A nanobody against a SnoaL-like protein from Sphingomonadaceae

The only tryptophan of this SnoaL-like domain-containing protein lay on a strand among hydrophobic side chains, near a loop rich in serine and aspartate. That site was the target of a nanobody, numbered here sequentially along its chain. All structures and outcomes were predicted, and none was tested experimentally.

Target: MKSLSEIVSSFMGTFNVGDYEAMLEFISDTAVYIDPNGIEHKGRAAVGEALAPGFAVSDSKSHYEVTATMIDEDQSMGLVTWTLLITAPDETQSSIDGLDILHVRDGKIILKDAFCKANEIAVRQVA

Starting nanobody: QVQLVESGGGLVQAGGSLRLSCAASGRPISKYAVGWFRQAQGKEREFVATINGIGDSTYYTNSVKGRFTISRDDATNTVYLQMNSLKPEDTAIYYCAATDPFFPWLLISQGLYAYWGQGTQVTVSS

Each candidate was made from, and compared with, the best design so far, the incumbent. Mutations always refer to the nanobody.

K31F/P101W gave a much poorer predicted binder. In CDR1, K31 had made no consistent contact, while P101 in CDR3 had rested against target A56. The candidate could not be placed reliably, so neither aromatic replacement could be blamed individually.

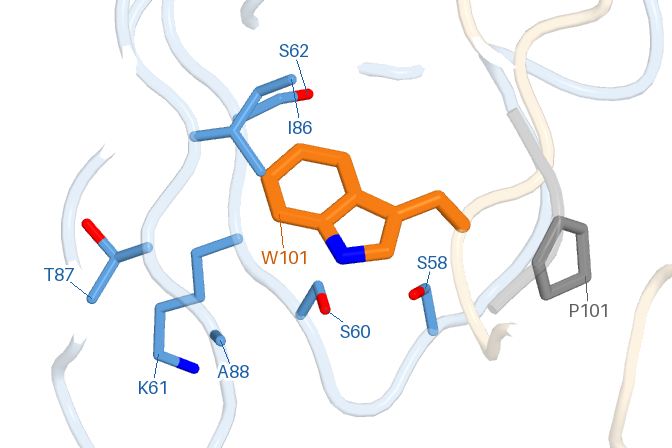
P101W laid onto the earlier pose near target S60, S62 and I86, with the old side chain gray, the new one orange and target residues blue. In every panel, a dashed line is a polar contact in that particular model; only those that persist from model to model count as bonds in the text.

S57H/F102L/F103G was computed to be strongly unfavorable. S57 in CDR2 had only grazed the target, but F102 had lain against target I86, and F103 against F15, L51, G54 and Y64. No dependable pose remained, perhaps because so much hydrophobic CDR3 surface was removed at once.

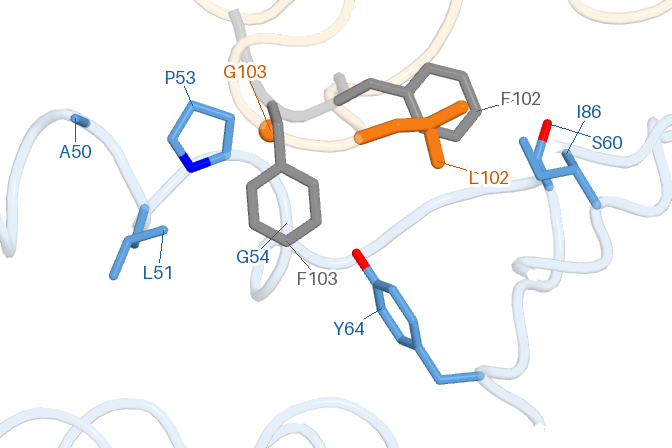
F102L and F103G with target L51, G54, Y64 and I86.

With Y59E/W105F, the modelled interface deteriorated. Y59 in CDR2 had hydrogen-bonded to target D35 and N37, and W105 in CDR3 had nestled among D35, P36, W82, I96 and C116. The new pose was uncertain. Glutamate might have been repelled by D35, and phenylalanine might have underfilled the tryptophan's space.

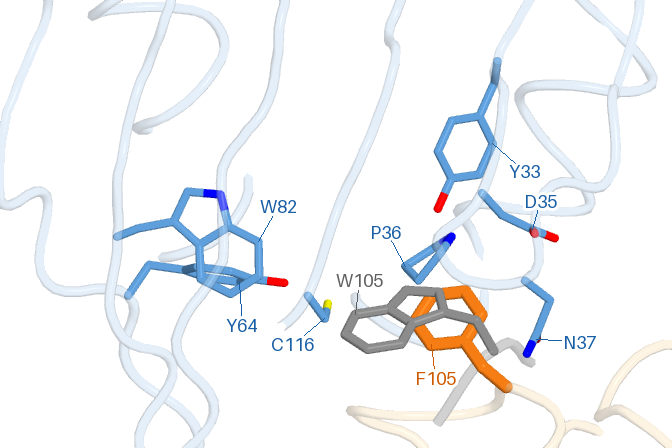
W105F with target D35, P36, W82 and C116.

D100R/W105F was a far poorer predicted binder. D100 in CDR3 had hydrogen-bonded to target S60 while lying close to the like charge of D59. Reversing that charge might have seemed helpful, but arginine is bulky, the tryptophan was lost too, and no reliable complex emerged.

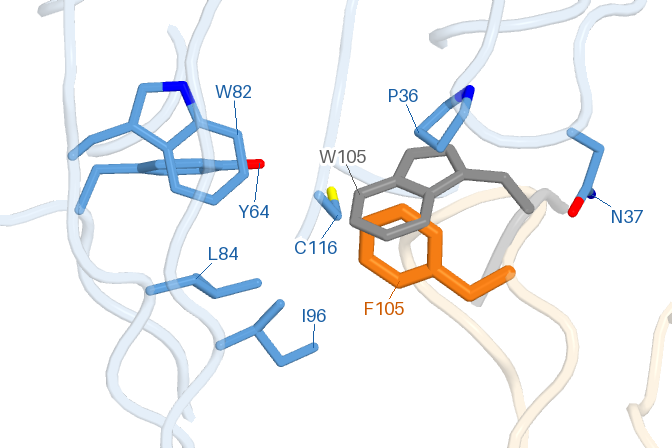
W105F with target P36, W82, I96 and C116.

The modelled interface deteriorated sharply with P101V/L106M. These CDR3 positions had touched target A56 and I96, respectively. Both stayed nonpolar, yet the nanobody had no well-defined placement, which the old contacts did not explain.

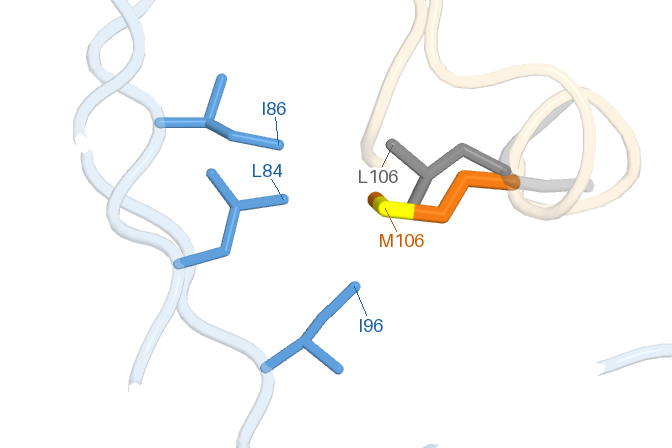
L106M with target L84, I86 and I96.

D100E/P101R was also computed to be highly unfavorable. It kept an acid at the position facing target D59 and replaced the compact proline beside A56 with a long cation. Crowding was plausible, although the pose was too uncertain to show it.

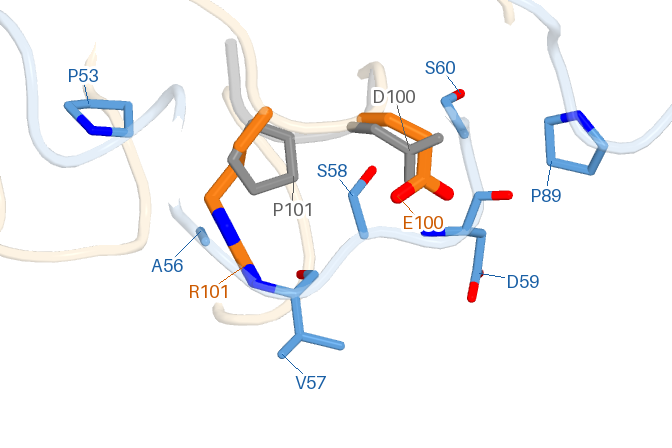
D100E and P101R laid onto the earlier pose near target A56, D59 and S60.

F102M/L106Y produced a much poorer predicted binder. The original side chains had met target I86 and I96, and their replacements left no trustworthy pose. Hydrophobic contacts depend on shape, which a flexible methionine and a larger tyrosine may not have matched.

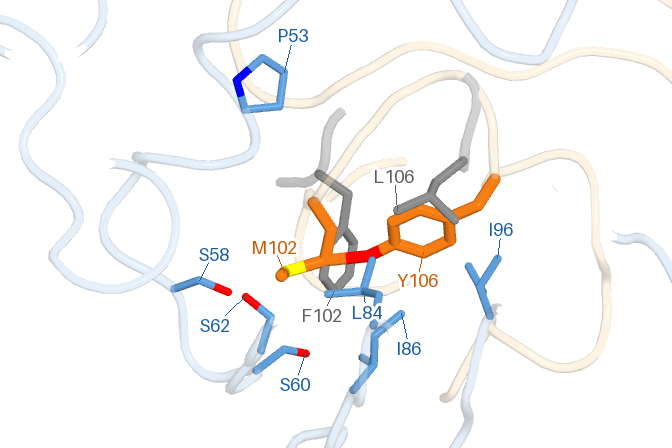
F102M and L106Y with target L84, I86 and I96.

Y59I/F103Q left the modelled interface about as good as before, and the starting design remained the incumbent. I59 lost the tyrosine's contacts, while Q103 kept contact with target L51 and hydrogen-bonded to Y33. Elsewhere, nanobody L106 reached target L84, and the W105 backbone lost its bond to N37. Gains may have offset losses, but neither mutated ring appeared indispensable.

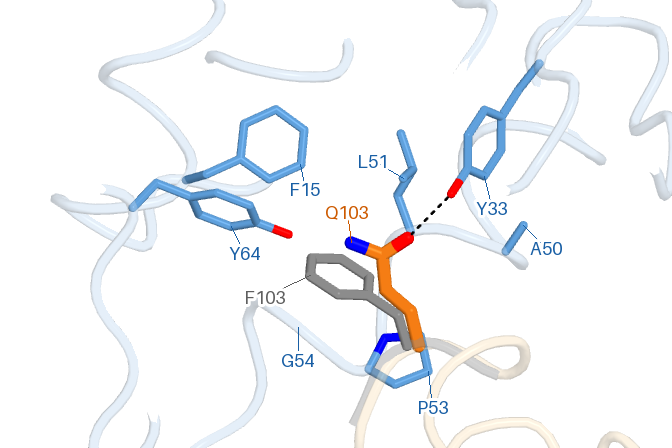
F103Q with target F15, Y33, L51 and Y64.

D100A/P101N/F103I was a better predicted binder and became the incumbent. A100 removed the acid beside target D59, lay against D59, S60 and P89, and bonded through its backbone to S58. N101 hydrogen-bonded to target S60 and S62, whereas I103 made only glancing contacts. Nanobody F102 shifted from target I86 to P53 and S58, W105 gained L84, and Y59 lost its bond to D35. Relieved repulsion and a neutral partner for the serines probably helped, though no mutation was isolated.

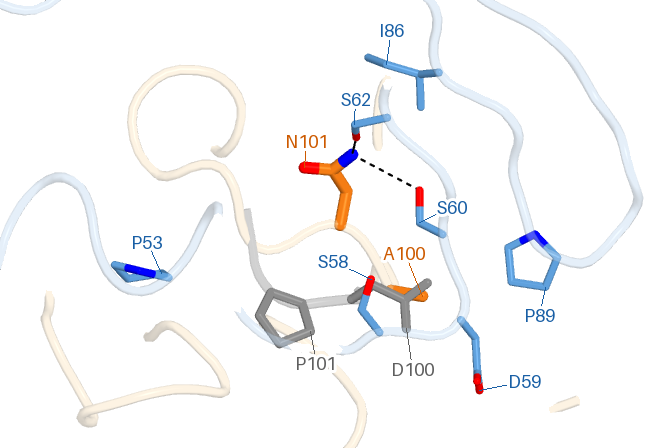
D100A and P101N with target S58, D59, S60, S62 and P89.

R27Q/I54E was computed to be unfavorable. R27 in CDR1 had formed a salt bridge with target D59, and I54 in CDR2 had covered P53 and A56. Neither replacement held a lasting contact, suggesting that the loss of charge pairing, nonpolar contact or both was costly.

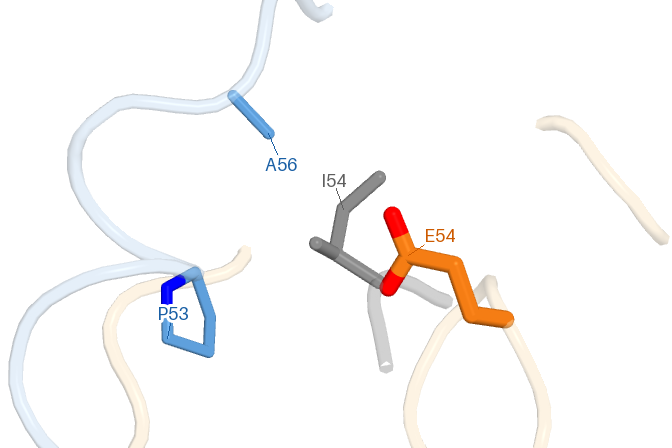
I54E with target P53 and A56.

The modelled interface improved with I54V/A114D, and both mutations were carried forward. The smaller V54 still met target P53 and A56. In CDR3, D114 brushed target A88 and P89, where alanine had made no regular contact. Such modest differences did not clearly account for the gain.

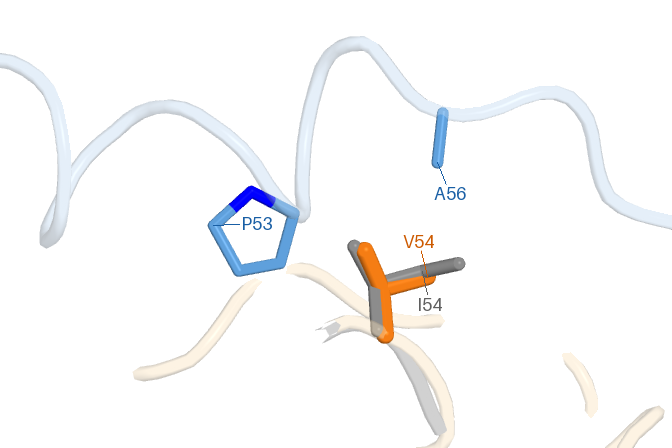
I54V with target P53 and A56.

K31H/N101Y made a far poorer predicted binder, with no reliable placement. K31 had lightly touched target D59, and N101 had bonded to S60 and S62. Tyrosine could probably not reproduce the short amide's geometry, and histidine would also have given up most of the positive charge near D59.

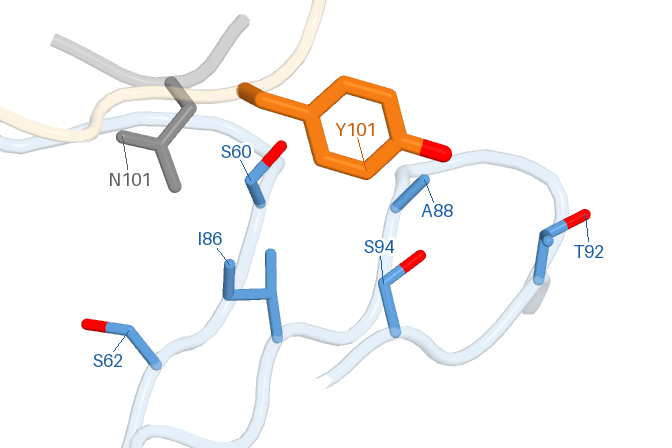
N101Y with target S60, S62 and I86.

With N52P/F102Q, the modelled interface deteriorated. P52 in CDR2 still met target P53, as did Q102, but the latter lost the phenylalanine's contact with S58. Nanobody V54 also lost P53, while I103 settled against target L84. Thinner coverage around P53 may have been responsible.

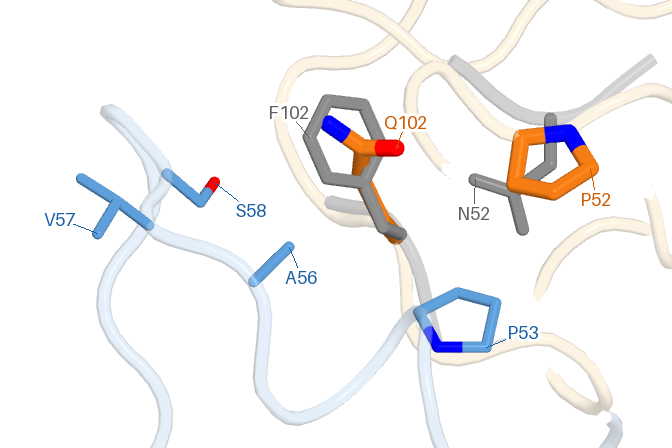
N52P and F102Q with target P53, A56 and S58.

L106F/L112I was computed to be markedly unfavorable. In CDR3, L106 had skimmed target L84, I86 and I96, and L112 had just reached I86. The resulting pose was unreliable, possibly because these light contacts left no room for a ring.

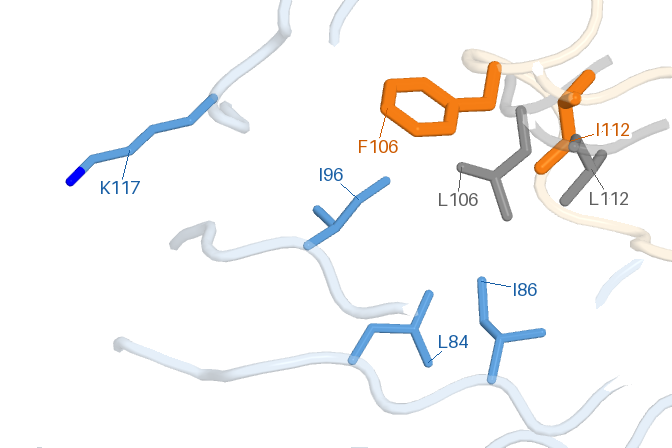
L106F and L112I with target L84, I86 and I96.

A100D/F102Y/I108A gave a much poorer predicted binder. It restored the acid at the position facing target D59, added a hydroxyl to the ring lying on P53 and S58, and shortened a CDR3 side chain that had touched N37. Any of these could have contributed to the absence of a credible pose.

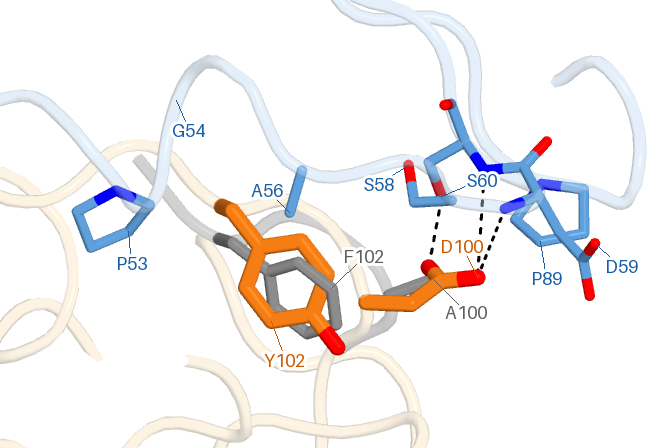
A100D and F102Y with target P53, S58, D59 and S60.

Y59R/L112I was computed to be favorable and replaced the incumbent. R59 kept the tyrosine's contact with target I39, and I112 sat more firmly against I86 than leucine had. Arginine might have complemented nearby target D35, but no salt bridge was seen. The reappearance of L112I suggested that L106F had been the likelier liability in the earlier pair.

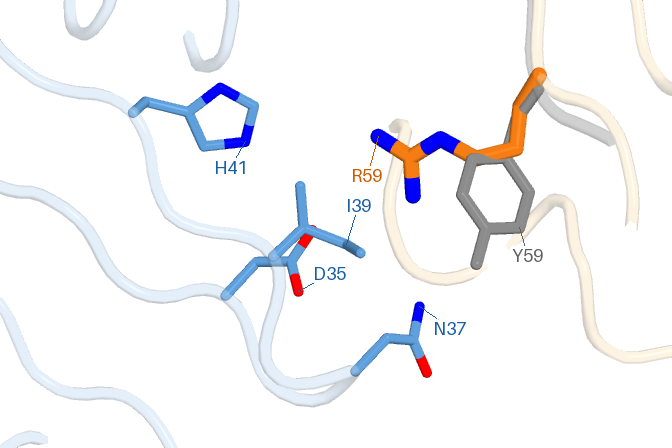
Y59R with target D35, N37 and I39.

The modelled interface deteriorated severely with F102L/I103H/W105M. F102 had covered target P53 and S58, I103 had been loosely engaged, and W105 had filled the hydrophobic patch around W82. No dependable pose survived, plausibly because both aromatic anchors were removed together.

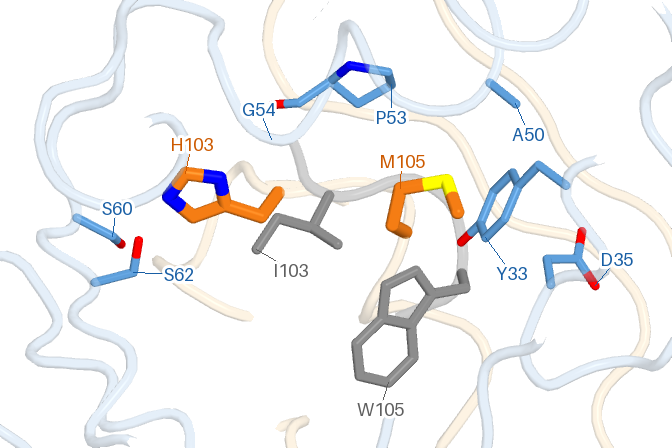
I103H and W105M with target Y33, D35, P53 and G54.

The best design carried I54V/Y59R/D100A/P101N/F103I/L112I/A114D. It was a far better predicted binder than the starting nanobody, and its interface was modelled with confidence.

Final nanobody: QVQLVESGGGLVQAGGSLRLSCAASGRPISKYAVGWFRQAQGKEREFVATINGVGDSTRYTNSVKGRFTISRDDATNTVYLQMNSLKPEDTAIYYCAATANFIPWLLISQGIYDYWGQGTQVTVSS

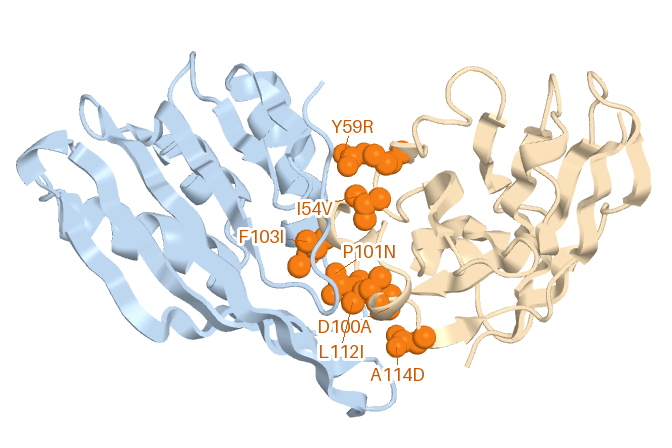
The final complex, with the target pale blue, the nanobody pale orange and side chains that differ from the start as orange spheres.

Overall, the predictions favored an interface carried mainly by CDR3. Nanobody W105 supplied a large ring against target D35, P36, W82, L84, I96 and C116, with a backbone bond to N37, while F102 covered P53 and S58. The target's loop from S58 to S62 suited a small, uncharged residue at nanobody position 100 and a short amide at 101. Target D59 accepted a CDR1 cation, initially R27 and finally K31. Around this core, aliphatic residues at nanobody positions 54, 108 and 112 met target A56, N37 and I86, and R59 lay against I39, while position 103 did not need a ring.

The predictions disfavored candidates that replaced nanobody F102 or W105, put bulky residues at 101, substituted L106, or introduced an acid at 54, 59 or 100. Because every mutation arrived with others, these preferences remained inferences from combinations.